Substitutions in a nanobody designed against a Verrucomicrobiota acylphosphatase

The target is an acylphosphatase from Verrucomicrobiota, a member of a family of small enzymes that hydrolyse acyl phosphates. The site spans helical residues, neighbouring loops and a strand near the C-terminus. All structures and changes in binding described here are computed from modelled interfaces, and none is measured.

Target sequence: MRSRILYYGRVQGVGFRWNVAEIVKNFQLTGLVQNLPNGSVEVVLEGTDAEIKKASVAIDRKMKRYWTNREMESRNGEAHFSDFSIERRNR

Starting nanobody sequence: QVQLQESGGGLVQAGGSLRLSCAASGRTESIEEVGWFRQAPGTEREFVAAIEASDGSTYYADSVKGRFTISIDKAKNTVYLQMNSLKPEDTAVYYCAAIALNLSGRNGIYWGQGTQVTVSS

Structure prediction before any mutation:
């Protein structure tokens, strides 16, 4: 399973990506975290449904002072990610 | 790989100042961003500040804006955290962290071992 989570609010420039990457280390998940040009943070989690749910709850809770709304979309499919990365700036 | 070593922590009175240093070694050219985090006993590690290596853009937690300044000396591969107007609430172990390429060629986070900052009233 792969879930894409978009966090809205005051979410950029507050250590959001760093905190997500550290939280995800505690789970058997792959994917990425990155800032988007519209001011949101994108988190992609790939793994079991149970691991994704646990990680997303931990992220929601840790970052709750910064986000005001989030959207989550989940899909089944082949694995797309071999690790979890904190994404570089666009080049 | 990247290795980070913090220094400059210590005991200081409220209202005082300290400068922390984060010396980087290894594949320092792969460093994209350096940040400072802190952790007080019984709390989770919290973001303090970060600086982008490419353009020097800086970011600060609300609790430290106007009091702390992050900077980088690329020639020395060292990032500084200047901490002014210190408060007892700033008491924590301060960790330096870098976003850099891992052995697989993807971005990861590398952490230092931490330096204690204690602010007495």
């Amino acid at each position: 399973m792969r879930s894409r989570i978009l966090y809205y609010g005051r979410v950029q420039g507050v250590g959001f990506r760093w905190n997500v990457a550290e939280i995800v280390k505690n789970f058997q998940l792959t994917g990425l975290v990155q800032n988007l040009p519209n001011g949101s943070v994108e988190v992609v989690l790939e793994g079991t449904d149970a691991e994704i749910k646990k990680a997303s709850v931990a992220i929601d809770r840790k970052m709750k002072r910064y986000w005001t709304n989030r959207e989550m979309e989940s899909r089944n499919g082949e694995a797309h990610f071999s690790d979890f990365s904190i994404e570089r700036r666009n080049r | 790989q990247v290795q980070l070593q913090e220094s400059g922590g210590g005991l200081v009175q409220a209202g005082g100042s300290l400068r922390l240093s984060c010396a980087a070694s290894g594949r320092t050219e792969s460093i994209e961003e350096v940040g400072w985090f802190r952790q007080a006993p019984g709390t989770e590690r919290e973001f303090v500040a970060a600086i982008e290596a490419s353009d020097g853009s800086t970011y600060y937690a609300d609790s430290v804006k106007g009091r702390f300044t992050i900077s980088i000396d690329k020639a020395k591969n060292t990032v500084y955290l200047q901490m002014n107007s210190l408060k007892p609430e700033d008491t924590a172990v301060y960790y330096c962290a870098a976003i850099a390429l891992n052995l697989s060629g993807r971005n990861g986070i590398y952490w230092g071992q931490g330096t204690q900052v204690t602010v007495s009233s």

Residues are numbered sequentially along each chain, without an antibody numbering scheme. In the starting model, the nanobody's CDR3 lies against target W18 and the stretch from D83 to I86. CDR1 forms salt bridges with target R17 and R88, while the framework reaches target R10, V14, G15, W18, E22 and K62. Every substitution is made in the nanobody, and each mutant is built from and compared with the running best, initially the starting design.

1. A97Y replaces a CDR3 alanine that packs against target W18. Predicted affinity decreases sharply, and the model finds no reliable placement for the nanobody. A tyrosine ring is probably too large for the space beside the tryptophan.

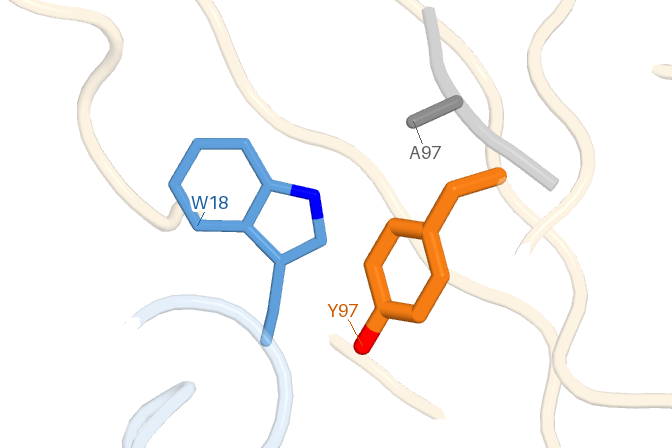
A97Y beside target W18, with the old side chain in gray, the new one in orange and the target in blue. Throughout, dashed lines are the polar contacts of just the one model drawn; only those that persist from model to model count as bonds in the text.

2. I109R alters a CDR3 isoleucine resting on target W18 and I86. The substitution is predicted to impair binding. Arginine instead contacts target A21 and hydrogen-bonds to its backbone. Nanobody D62 gains a salt bridge to target R65, but W111 loses its hydrogen bond to target E22. The new polar contacts apparently cannot replace the lost hydrophobic packing.

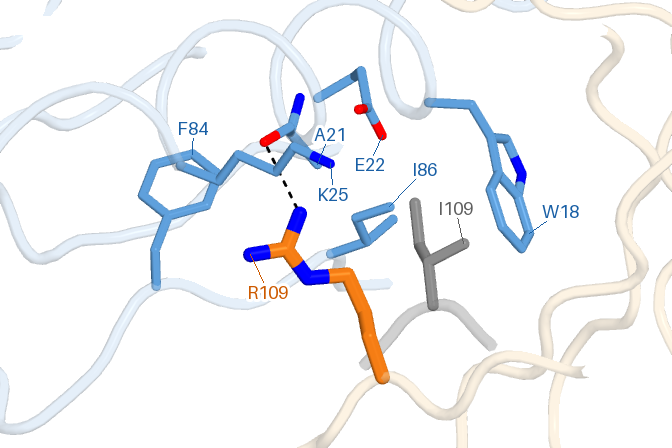
I109R with target W18, A21, E22, K25, F84 and I86.

3. L101F and N102D change two CDR3 residues, the first without a stable target contact and the second only grazing target D83. The mutant is predicted to bind far more weakly. F101 packs against target R88, while D102 makes no lasting contact. Repulsion between D102 and target D83 is possible, but neither substitution is tested alone.

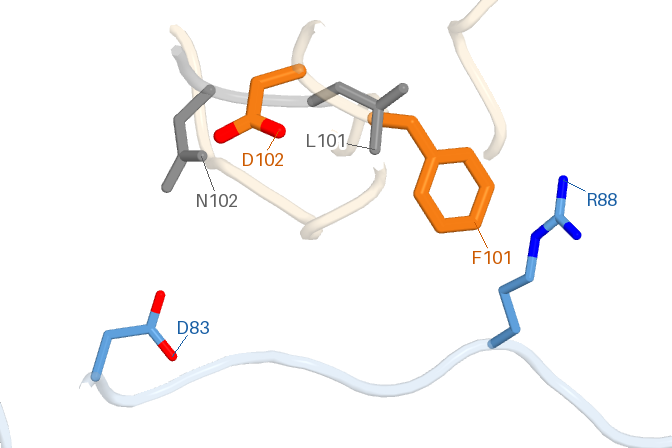
L101F and N102D with target D83 and R88.

4. N107D replaces a CDR3 asparagine that packs against target I86 and hydrogen-bonds to its backbone. The mutant underperforms badly in silico and yields no dependable model of the complex. Aspartate lacks the amide's hydrogen-bond donor and brings a negative charge near target E87, either of which could be costly.

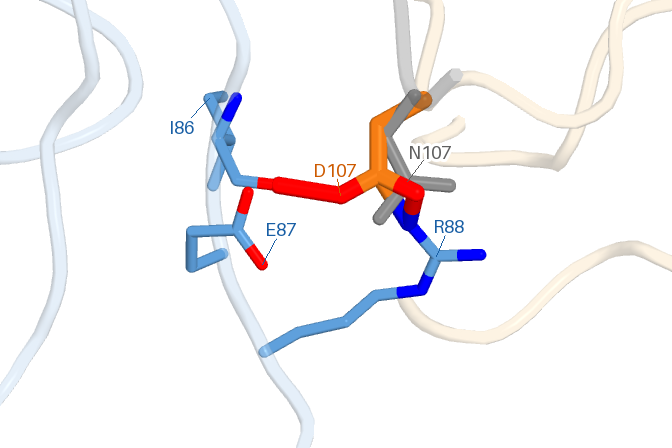
N107D with target I86, E87 and R88.

5. N107W puts tryptophan in place of the same asparagine against target I86. Predicted affinity decreases. The ring packs on target E87, both I86 contacts disappear, and nanobody R106 no longer packs on target D83. Bulk here may keep the loop from lying close to the strand.

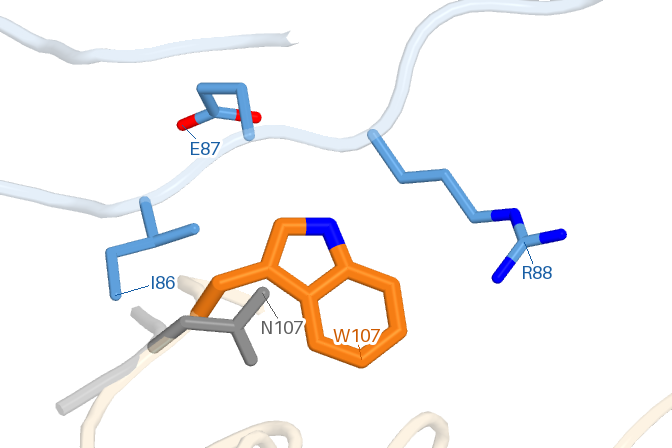
N107W with target I86, E87 and R88.

6. E32K and A98K replace a CDR1 glutamate salt-bridged to target R88 and a CDR3 alanine that just brushes target W18. Together they are predicted to diminish binding. K32 has no persistent contact and K98 remains marginal, although nanobody N107 gains a backbone hydrogen bond to target S85. Reversing a charge beside arginine is a plausible cause, though the two effects cannot be separated.

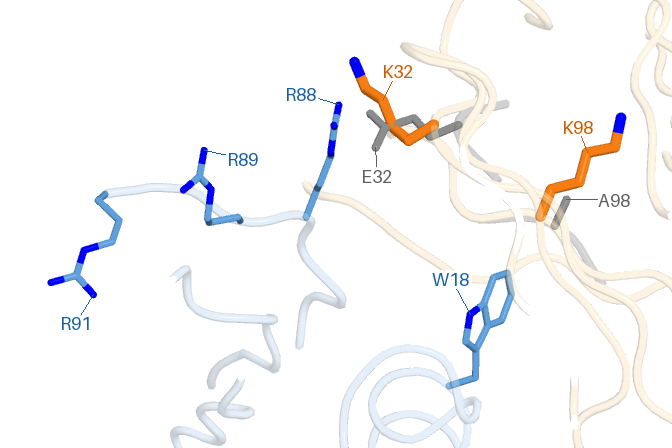
E32K and A98K with target W18, R88, R89 and R91.

7. E52K changes a CDR2 glutamate in faint contact with target R89, and N107G removes the side chain bonded to target I86. The pair is predicted to improve binding, and this mutant becomes the running best. K52 makes no stable contact, while G107 forms a backbone-to-backbone hydrogen bond with target I86. Nanobody Y59 gains hydrogen bonds to target R17 and W18, and R106 a salt bridge to target E87. Glycine may let the loop settle against the strand, but this comparison cannot divide the credit.

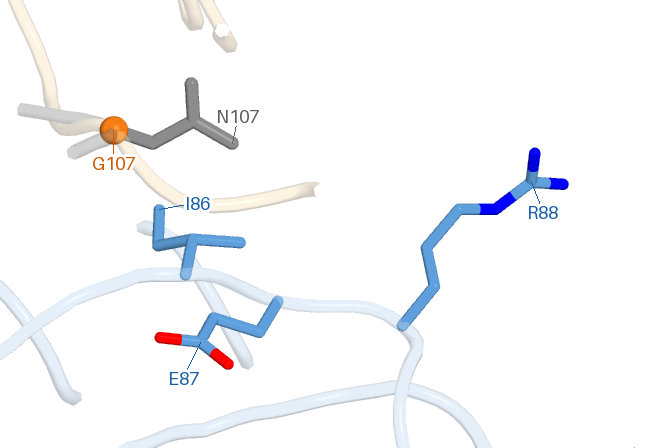
N107G with target I86, E87 and R88.

8. I99Y enlarges a CDR3 residue packed against target W18 and I86. The substitution is predicted to impair binding severely. Tyrosine keeps both partners, adds target A21 and S85, and hydrogen-bonds to the backbone of target F84 and S85. However, the nanobody shifts: its E32 trades target R88 for R89, and its R106 loses the salt bridge to target E87. Accommodating the ring seems to cost more than its contacts return.

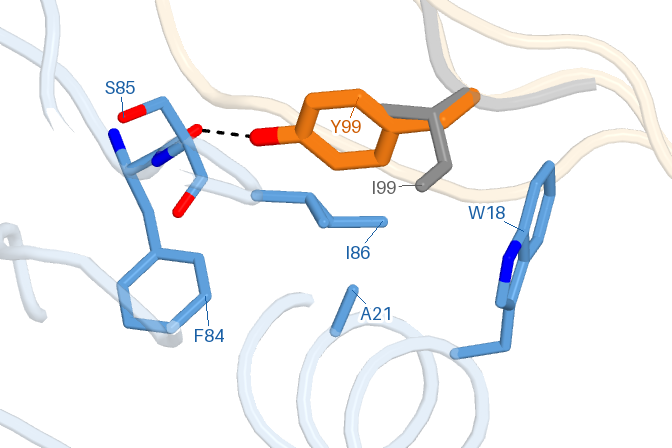
I99Y with target W18, A21, F84, S85 and I86, the old binder laid onto the new pose.

9. T58A shortens a CDR2 residue that has no steady contact with the target. The mutant outperforms the running best in silico and takes its place. A58 is likewise out of contact, but nanobody A50 now packs on target W18, and R106 on target E87. The effect is presumably indirect, and the contacts do not establish its cause.

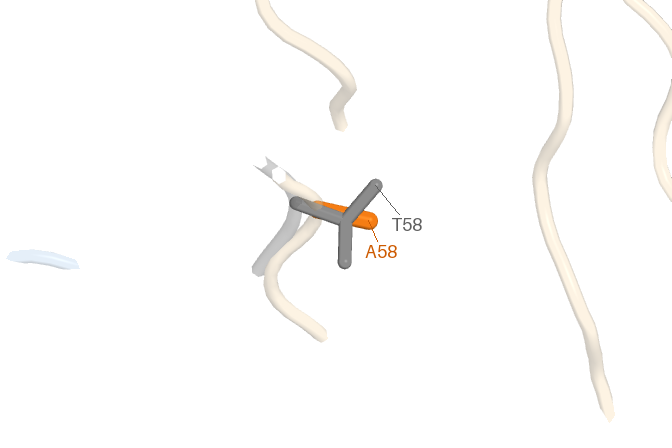
T58A, with no target residue close enough to be drawn.

10. G35L adds a side chain at a CDR1 glycine lying at the edge of contact with target W18. Predicted affinity decreases steeply, and no convincing bound arrangement emerges. Leucine probably intrudes on the space the tryptophan occupies.

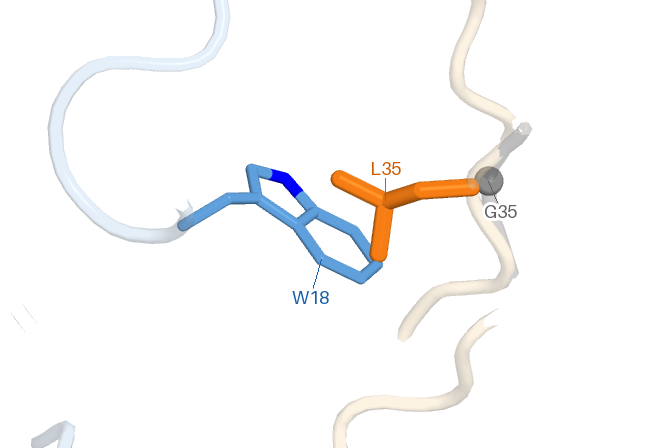
G35L with target W18, the variant laid onto the earlier design's pose.

11. G108Q replaces a CDR3 glycine with no consistent target contact. This is predicted to boost binding, and the mutant is carried forward as the running best. Glutamine hydrogen-bonds to the backbone of target F84. Target R91 also gains a salt bridge from nanobody E32 and packing from L101, while nanobody R106 stops packing on target E87. The amide likely gives the loop another anchor on the strand.

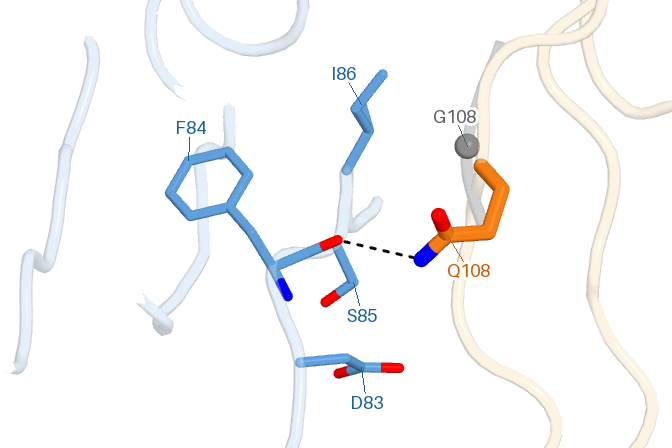
G108Q with target D83, F84, S85 and I86.

12. I99S puts a small polar residue in place of the isoleucine that spans target W18 and I86. The mutant is predicted to bind more weakly. Serine retains only W18, and nanobody L101 loses target R91. Taken with I99Y, this suggests that the position suits a medium-sized hydrophobic side chain, able to reach both partners without displacing the nanobody.

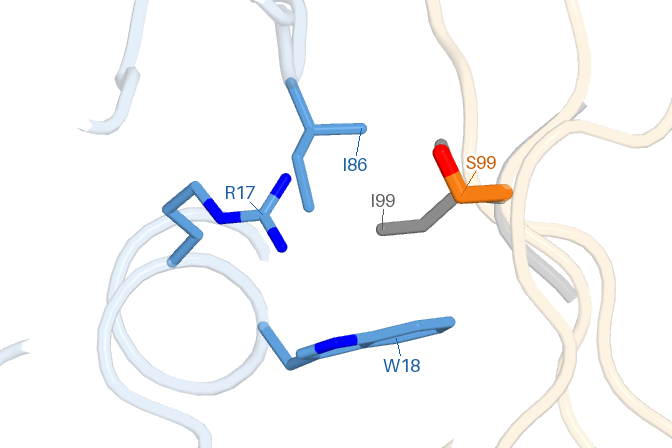
I99S with target R17, W18 and I86.

13. A97N returns to the alanine against target W18. The substitution is predicted to diminish binding greatly. Asparagine packs on W18 and hydrogen-bonds to it, but nanobody Y59 loses its own bond to that residue, and E32 and L101 lose target R91. As with tyrosine, the likely difficulty is too little room for a larger side chain.

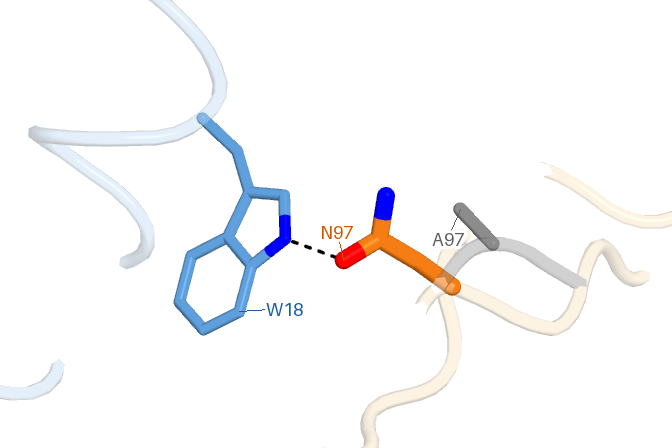
A97N with target W18.

14. G107N restores asparagine where glycine pairs with the backbone of target I86. The mutant underperforms in silico. Asparagine recovers its original I86 contacts, but nanobody Q108 loses its bond to target F84, and E32 and L101 lose target R91. This isolated reversal supports a benefit from glycine itself, at least in the present background, perhaps because it allows a closer fit than any side chain tried here.

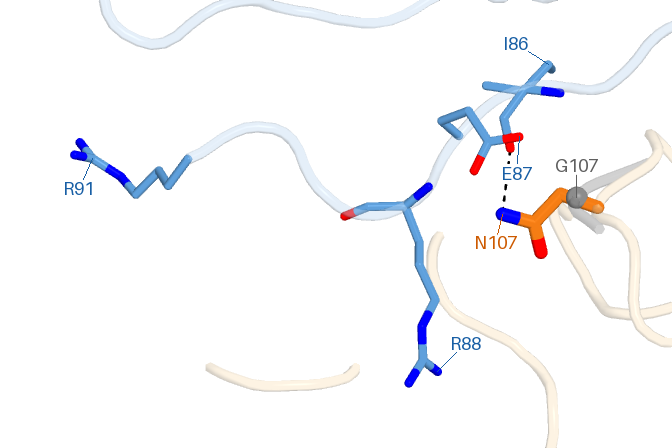
G107N with target I86, E87, R88 and R91.

15. Y59R replaces a CDR2 tyrosine that packs on target G13 and hydrogen-bonds to target R17 and W18. Predicted affinity decreases markedly. Arginine keeps the G13 contact but forms neither bond, and its positive charge lies near target R17. Both the missing bonds and repulsion probably contribute.

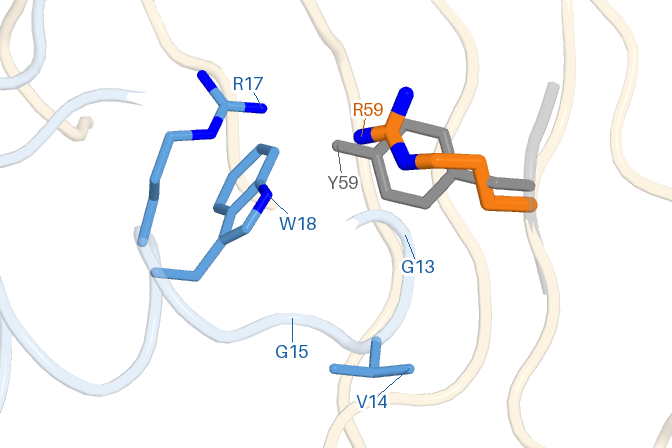
Y59R with target G13, V14, G15, R17 and W18.

16. Y59L exchanges the same tyrosine, with its contacts to target G13, R17 and W18, for leucine. The mutant is predicted to bind much more weakly. Only the G13 packing survives, and nanobody E32 and L101 lose target R91. Since a neutral replacement also fares poorly, the shared cause is likely the loss of the ring and its hydrogen-bonding hydroxyl.

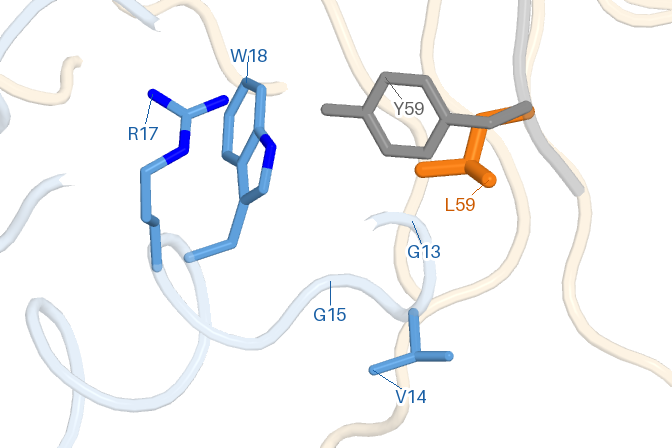
Y59L with target G13, V14, G15, R17 and W18.

The best design overall is mutant 11, which carries E52K, T58A, N107G and G108Q. It is predicted to bind far more tightly than the starting nanobody, and its interface is modelled with confidence.

Final nanobody sequence: QVQLQESGGGLVQAGGSLRLSCAASGRTESIEEVGWFRQAPGTEREFVAAIKASDGSAYYADSVKGRFTISIDKAKNTVYLQMNSLKPEDTAVYYCAAIALNLSGRGQIYWGQGTQVTVSS

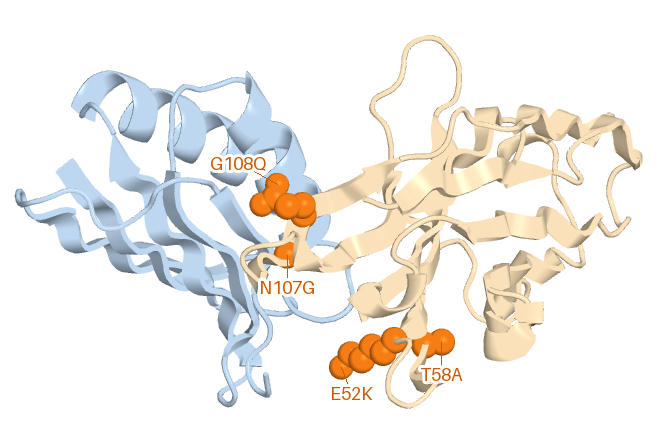
The final complex, with the target in pale blue, the nanobody in pale orange and side chains that differ from the start as orange spheres.

The predictions favor a binder that encloses target W18 without crowding it. That means small residues at nanobody positions 35 and 97, with isoleucines at 99 and 109 linking target W18 to I86. Along the target's strand, they favor backbone hydrogen bonds, from glycine at nanobody position 107 to I86 and from glutamine at 108 to F84. Tyrosine is preferred at nanobody position 59, where it reaches target G13, R17 and W18. Alanine at 58 is favored for unclear reasons, and the contribution of K52 is unresolved.

Around this core, the model pairs nanobody E32, E33, E44 and D62 with basic target residues, and R106 with target D83, although none of these is substituted alone. The predictions argue against added bulk beside target W18, a shorter or charged replacement for the isoleucines, any of the tested side chains at nanobody position 107, and positive charge facing the target's arginines. An extra hydrogen bond is not in itself enough when the residue making it disturbs the surrounding fit.